Interviewer: The target is a DUF6894 domain-containing protein from an unclassified Methylobacterium.

Target sequence: MKLYFDFDDGRTQLRDEEGIDLPDVETARTEVLKTLGEIAKDALPKSDQQAFRATVRNASGDVVYSAKVTISGEQHEPSRT

Starting minibinder: MSELEKRIAELARIQMLSHLKARRVIDAIKEKAENGEDTSELEREARTLRQIYKEARAEQERLVKEAQ

Computed backbone of the complex, before any changes:
Amino acid sequence: MKLYFDFDDGRTQLRDEEGIDLPDVETARTEVLKTLGEIAKDALPKSDQQAFRATVRNASGDVVYSAKVTISGEQHEPSRT
Amino acid sequence: MSELEKRIAELARIQMLSHLKARRVIDAIKEKAENGEDTSELEREARTLRQIYKEARAEQERLVKEAQ
């Protein structure tokens, strides 16, 4: 089946207009999650606050899967003596 | 999952990664150009990522047809 993979990280938006043929939505889910993991790894240490979203659409334009990875870091100042 | 199906899935992931990384590099090129900074290294990176995308897509499409 042909599936379409959109990504959004709050600054960069990619809408897939080409599509990718995969056996099923379960395979797409697995590869999307692996993709989001790689993107999050590459984003460190650039930002403490970042969200990466992926949306999988079918040929009818229906969303069949979506996922979000959030990085939420917080820098703390040490107490003064 | 068969070895052919694993390779098809891997090539799909390569396409997703290279496509998104190329878009990020293009955005970085725009930011550097706005600041009057040299963009030649980023432009080479963008071309490399586009080539990776094209090759992965062509091979994945070939394997999908062979699996039918």

Designer: Every structure and outcome here is a computed prediction, untested by experiment.

Interviewer: The first trial takes the starting binder as the template and makes Met16Leu, Arg23Tyr, Arg24His and Tyr53His. What happens?

Designer: It ranks far lower, with no reliable binding pose. In the template, Met16 on the first helix rests against target Phe5, Phe7, Glu31 and Thr35. Arg23 hydrogen-bonds to the backbone of target Gln13, and Arg24 pairs with target Asp9. Tyr53, on the second helix, only grazes the target, so I suspect the other three mutations more.

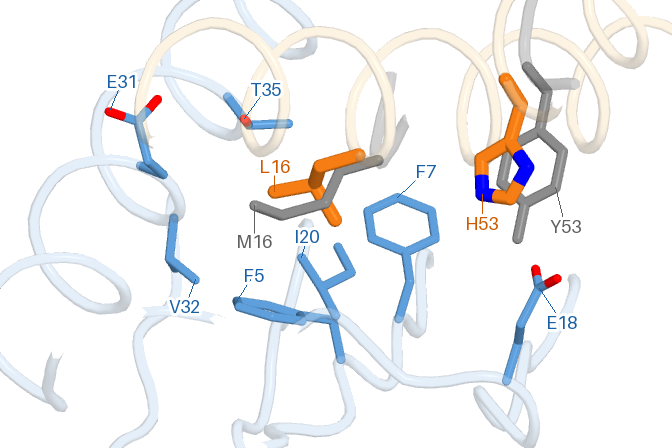
Met16Leu and Tyr53His near target Phe5, Phe7, Glu18 and Thr35, with old side chains gray, new ones orange and target residues blue. Dashes in these pictures mark polar contacts in a single prediction; the text follows the consensus of the predictions, so the two can differ.

Interviewer: What about Ala9Lys, Met16Gln, Leu17Gln and Leu20Asp?

Designer: This scores far below the template and cannot be placed with confidence. All four positions turn from nonpolar to polar or charged. Leu17 normally covers target Thr35 and Glu38, while Leu20 sits among target Phe7, Leu14 and Ile39, where burying an aspartate would probably be costly.

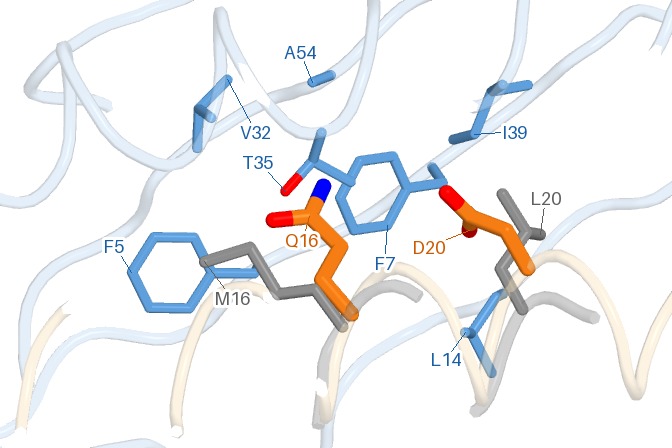
Met16Gln and Leu20Asp with target Phe5, Phe7, Leu14 and Ile39.

Interviewer: And Gln15Tyr alone?

Designer: It ranks higher and becomes the template. Glutamine touches only target Ile20. Tyrosine keeps that contact, lies against target Asp16, and hydrogen-bonds to both that aspartate and the backbone of target Gly19. These additions appear to outweigh the loss of binder Ala12's packing and of the salt bridge from binder Lys21 to target Asp42.

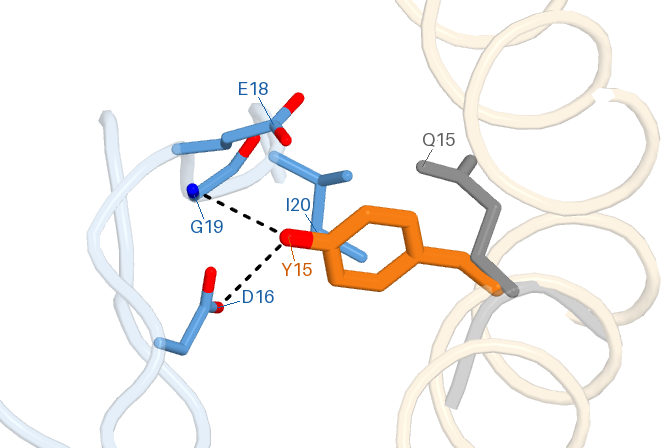
Gln15Tyr beside target Asp16, Glu18, Gly19 and Ile20.

Interviewer: How does Lys21Arg fare?

Designer: It ranks about level, so the template stays. The lysine has no steady partner, whereas arginine forms a salt bridge with target Asp42, and binder Glu31 also pairs with target Arg11. Such pairs may add little when water competes for the charges.

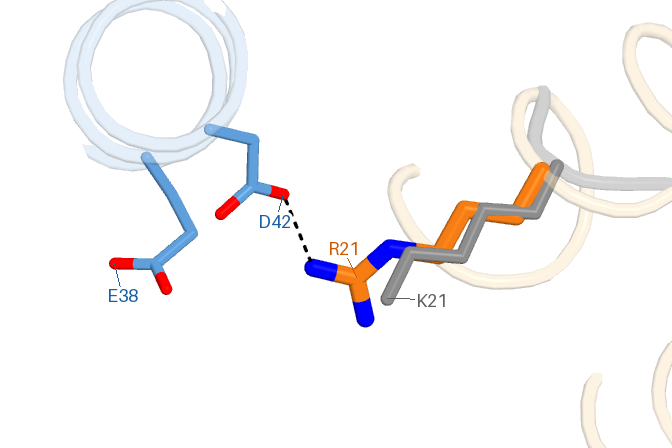
Lys21Arg near target Glu38 and Asp42.

Interviewer: Suppose Lys21Arg comes with Arg13Met, Leu20Phe and Gln60His.

Designer: The predicted effect is positive, and all four enter the template. Phe20 keeps leucine's contacts with target Phe7, Leu14 and Ile39 and extends to target Asp9 and Thr12, suggesting that the ring fills this site more fully. Met13 gives up a salt bridge to target Glu31 but removes a positive charge beside target Lys34, packing against that lysine and target Glu38. His60 keeps a hydrogen bond to the backbone of target Asp21 and adds contact with target Ile20. Arg21 pairs with target Asp42, as does Arg24, which leaves target Asp9. This trial alone cannot apportion the credit.

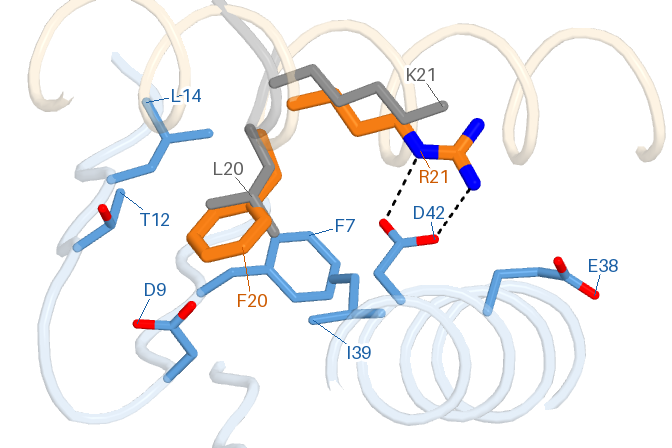
Leu20Phe and Lys21Arg with target Phe7, Asp9, Thr12, Leu14, Ile39 and Asp42.

Interviewer: What comes of Met16Ala, Phe20Arg, Glu31Ala and Arg57Met?

Designer: They are computed to be strongly unfavorable. The binder docks differently, with Arg20 pairing with Glu31 and Glu38 on the target's helix. Ala31 loses the salt bridge to target Arg11, and Met57 loses the backbone hydrogen bonds to target Glu18 and Gly19. Removing both large nonpolar side chains from target Phe7 plausibly undoes the original fit.

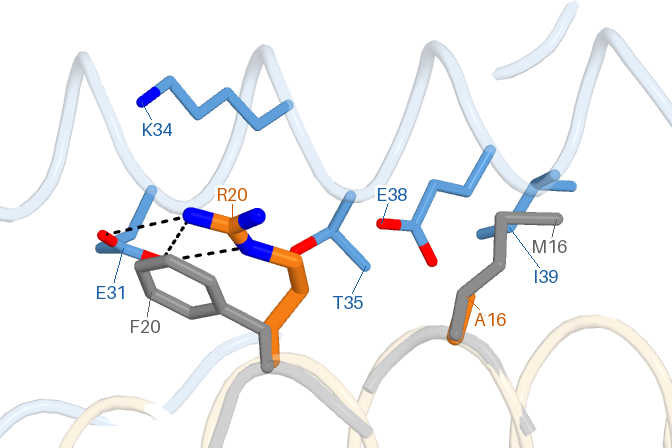
Phe20Arg and Met16Ala with target Glu31, Lys34, Glu38 and Ile39.

Interviewer: Next are Ala12Met, Leu17Lys, Arg21Leu and Arg23Gln.

Designer: That design ranks far lower. Lys17 picks up the salt bridge to target Asp42 that Leu21 cannot make, but leaves target Thr35. Met12 touches target Ile20 instead of Leu22, and Gln23 keeps target Thr12 but not Leu14. The binder shifts and its Tyr15 loses target Asp16, so the cost may be spread along the helix.

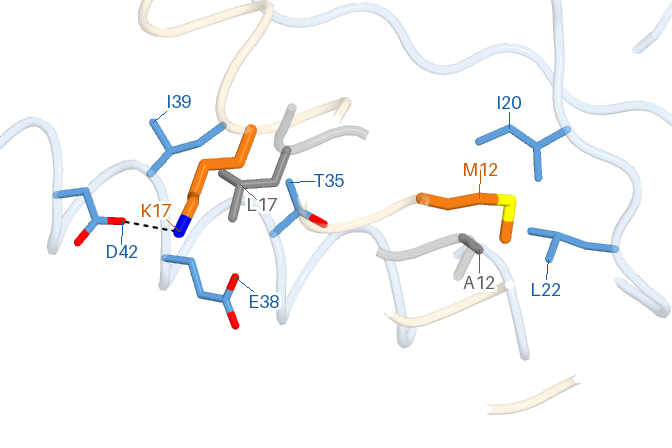
Leu17Lys and Ala12Met near target Ile20, Leu22, Thr35, Glu38 and Asp42.

Interviewer: What does Arg23Asn do by itself?

Designer: Its predicted effect is strongly negative. Arginine lies across Thr12 and Leu14 in a target loop, while asparagine holds no steady contact, perhaps because it is too short. The pose moves, and binder Met13, Tyr15 and His19 also lose contacts.

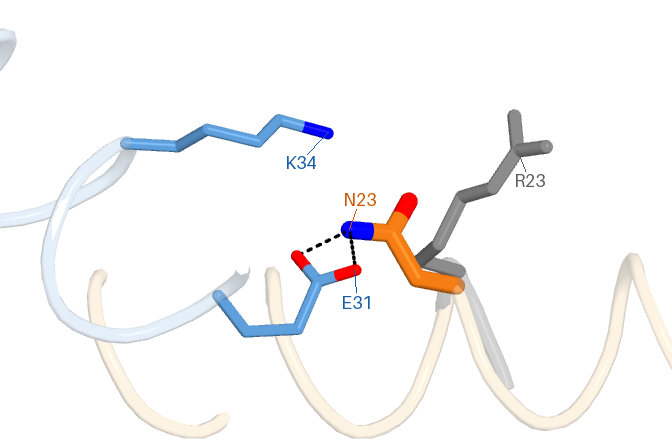
Arg23Asn, shown with target Glu31 and Lys34.

Interviewer: And next door, Arg24Gln?

Designer: It scores far below the template. Glutamine still touches target Thr12 and gains a hydrogen bond to target Asp9, but the salt bridge to target Asp42 goes, as does binder Met13's contact with target Glu38. In this template, the neutral hydrogen bond seems a poor exchange.

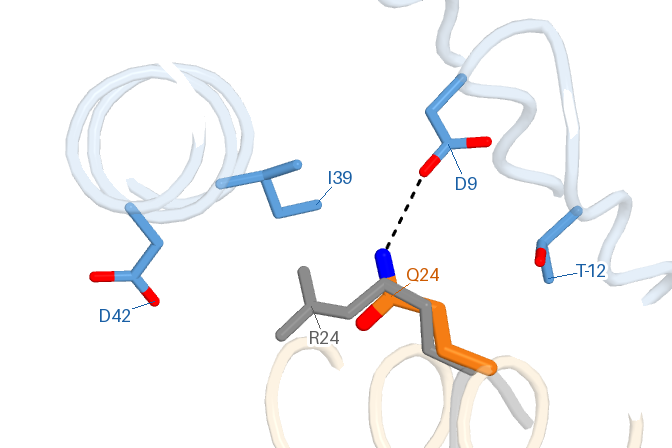
Arg24Gln among target Asp9, Thr12, Ile39 and Asp42.

Interviewer: How about Leu11Phe, Met16Tyr, Phe20Val and Arg23Met?

Designer: The combination ranks far lower, and no dependable pose emerges. Leu11 is peripheral, but Met16 and Phe20 cover the target's nonpolar patch. Tyrosine may be too bulky at 16 and valine too small at 20, though neither is tested alone.

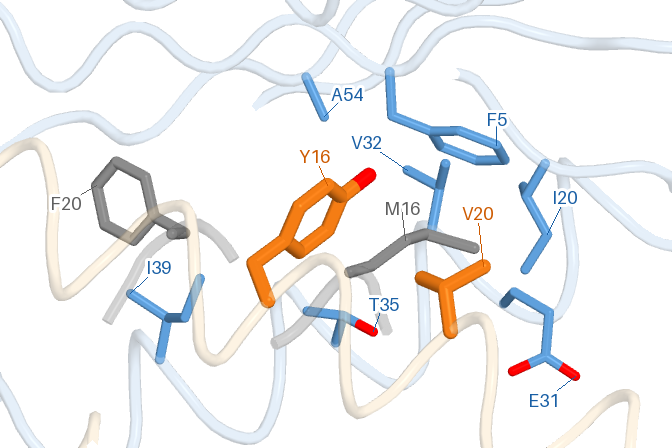
Met16Tyr and Phe20Val with target Phe5, Val32, Thr35 and Ile39.

Interviewer: Then Leu11Pro, Phe20Met, Arg24Ile and Glu31Gln?

Designer: These are computed to be highly unfavorable, leaving the binder's placement uncertain. Proline could disrupt the first helix. The design also gives up the Phe20 ring and charges that pair with target Asp42 and Arg11, so several causes are possible.

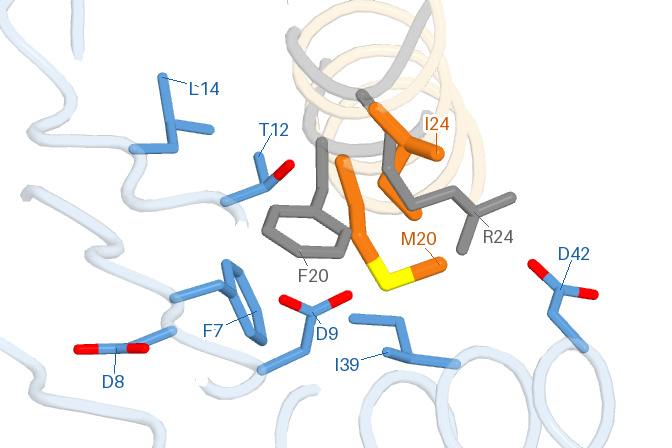
Phe20Met and Arg24Ile near target Phe7, Asp9, Thr12 and Asp42.

Interviewer: What is predicted for His19Met, Arg21His, Arg23His and Glu31Asp?

Designer: A large negative effect. Met19 and Asp31 keep their predecessors' partners, but His21 only brushes target Asp42 and His23 lets go of target Thr12. Binder Phe20 also loses target Thr12 and Leu14, so a looser fit against that loop may be responsible.

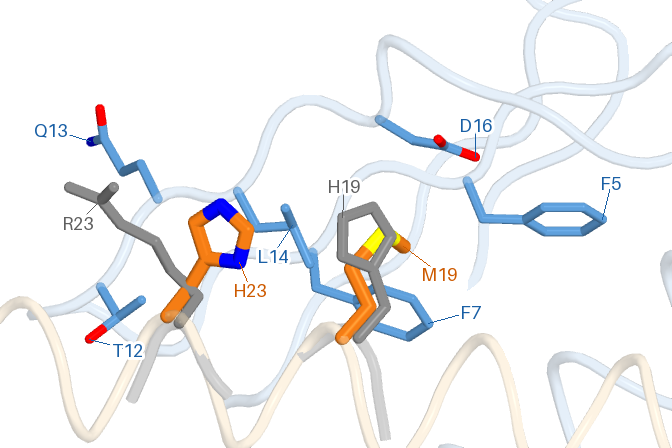
His19Met and Arg23His beside target Thr12, Gln13, Leu14 and Asp16.

Interviewer: Take Leu11Phe, Phe20Ile, Glu31His and Tyr53Trp.

Designer: Together they score far below the template. The binder adopts another pose, with Ile20 against the target's Phe5, Ile20, Leu22 and Glu31, and the other new side chains find no steady partner. A branched isoleucine may be a poor substitute for the flat ring, but its role is not isolated.

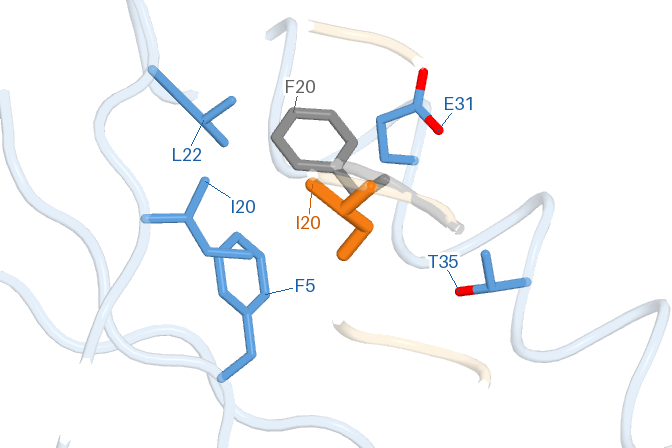
Phe20Ile with target Phe5, Ile20, Leu22 and Glu31.

Interviewer: What about the single mutation His19Ile?

Designer: It ranks far lower. Histidine lies against target Leu14 and Asp16, whereas isoleucine meets target Glu38 and Ile39 in a different docking arrangement. An extra nonpolar side chain here may encourage a competing pose.

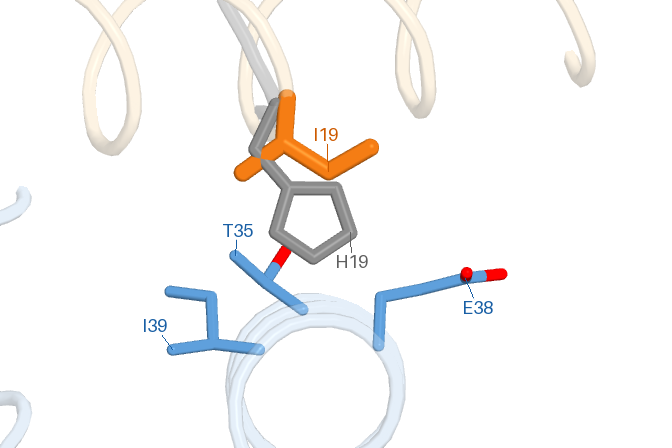
His19Ile with target Thr35, Glu38 and Ile39.

Interviewer: How do Met13Arg, Tyr15Gln, His19Asn and Arg23Gln do together?

Designer: They score above the template and are all carried forward. Two restore starting residues: Arg13 regains its salt bridge to target Glu31, despite nearby target Lys34, and Gln15 keeps target Ile20 while giving up tyrosine's hydrogen bonds. Asn19 holds target Leu14 but not Asp16. Gln23 covers target Thr12 and Leu14 as arginine does, so a charge seems unnecessary there. The restored salt bridge may help, but with several contacts lost, the gain is not clearly explained.

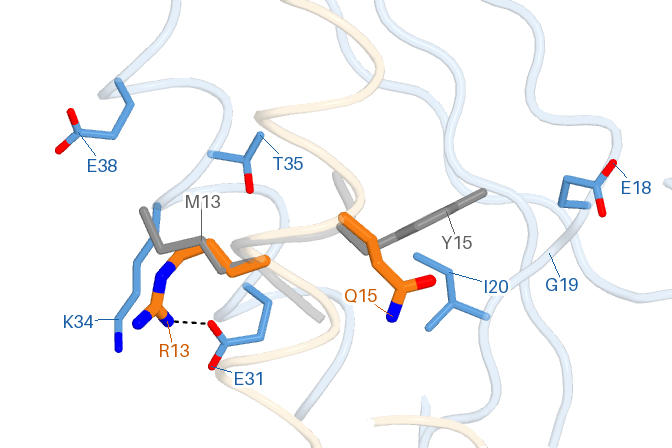
Met13Arg and Tyr15Gln near target Gly19, Ile20, Glu31 and Lys34.

Interviewer: What does Ala9Ser change?

Designer: The predicted effect is roughly neutral, and alanine stays. Both small side chains rest on target Glu31, and the hydroxyl adds no hydrogen bond to the target. Binder Met16 loses touch with target Val32 at no evident cost.

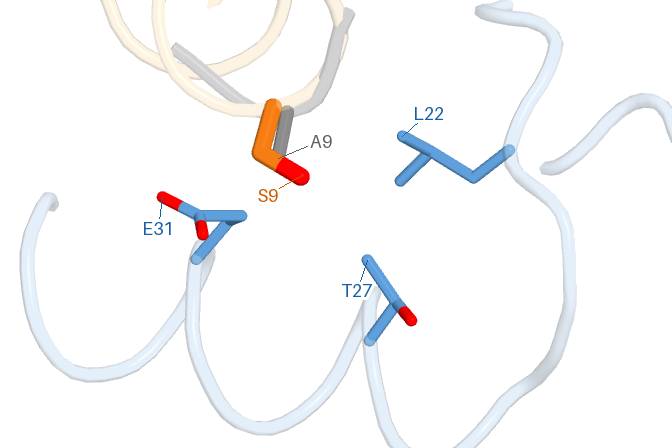
Ala9Ser beside target Leu22, Thr27 and Glu31.

Interviewer: And Arg24Gln on this template?

Designer: This time it ranks about the same, and arginine is kept. Glutamine again trades the salt bridge to target Asp42 for a hydrogen bond to target Asp9. Here its contact with target Thr12 is a gain, and binder Phe20 adds target Asp8, although binder Gln23 loses target Leu14. Those gains may compensate, and the value of Arg24 appears to depend on its neighbors.

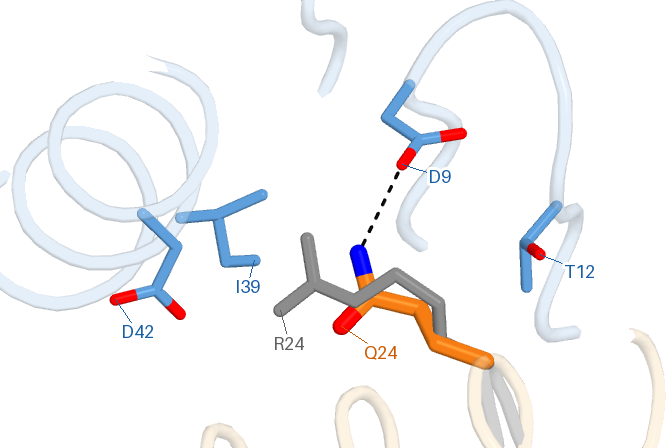
Arg24Gln with target Asp9, Thr12, Ile39 and Asp42.

Interviewer: What follows from Met16Leu, Asn19Tyr, Gln23Trp and Val64His?

Designer: The set is computed to be very unfavorable, with no trustworthy pose. Large rings replace two side chains that touch target Leu14 and might crowd it. Leucine may also fit less well than flexible methionine, and histidine replaces a valine resting on target Asp21. Their effects cannot be separated.

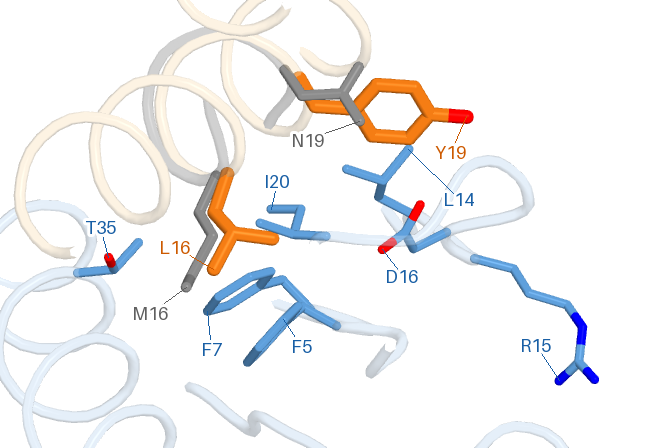
Met16Leu and Asn19Tyr near target Phe5, Phe7, Leu14 and Asp16.

Interviewer: And Phe20Leu alone?

Designer: It ranks lower, so phenylalanine stays. Leucine retains target Phe7, Leu14 and Ile39 but does not reach target Asp9 or Thr12, and binder Met16 loses target Val32 and Thr35. This reversal isolates the ring's benefit, which probably comes from filling the site and helping seat the helix.

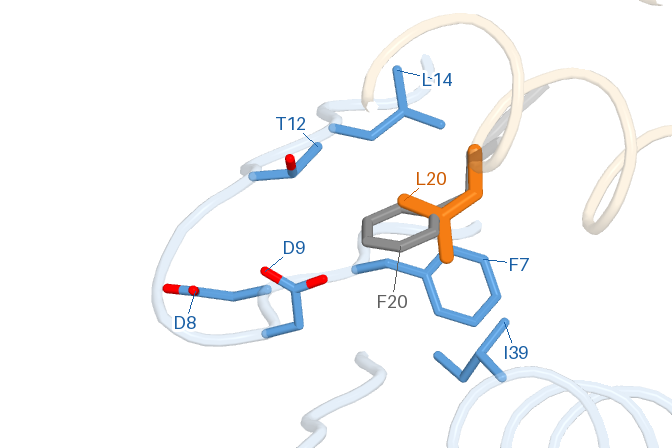
Phe20Leu among target Phe7, Asp9, Thr12, Leu14 and Ile39.

Interviewer: Which design ranks highest overall?

Designer: The one carrying His19Asn, Leu20Phe, Lys21Arg, Arg23Gln and Gln60His, which scores far above the starting binder.

Its sequence is: MSELEKRIAELARIQMLSNFRAQRVIDAIKEKAENGEDTSELEREARTLRQIYKEARAEHERLVKEAQ

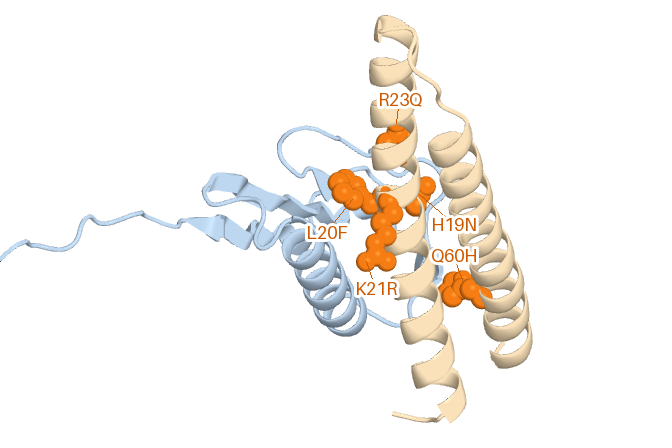
The final complex, with the target pale blue, the binder pale orange and side chains that differ from the start as orange spheres.

Interviewer: So what does this target want from a binder?

Designer: The predictions favor a helix with a nonpolar center: flexible Met16 against target Phe5, Phe7 and Val32, Leu17 against the target's helix, and aromatic Phe20 between target Phe7, Leu14 and Ile39. Phenylalanine has direct support, while positions 16 and 17 change only in combinations, all of which rank far lower.

Around that center they favor polar side chains that can also pack: histidine or asparagine at binder position 19, and arginine or glutamine at 23, long enough to reach target Thr12 and Leu14. In the top design, binder Arg13 pairs with target Glu31, and Arg21 and Arg24 with target Asp42, though an added salt bridge does not always raise the rank. From the second helix, Arg57 and His60 hydrogen-bond to the target's backbone at Gly19 and Asp21.

The predictions argue against isoleucine at 19, asparagine at 23, and a smaller or charged side chain at 20. They also advise caution in replacing Met16 or Arg24, since Arg24Gln is neutral in one template and strongly unfavorable in another.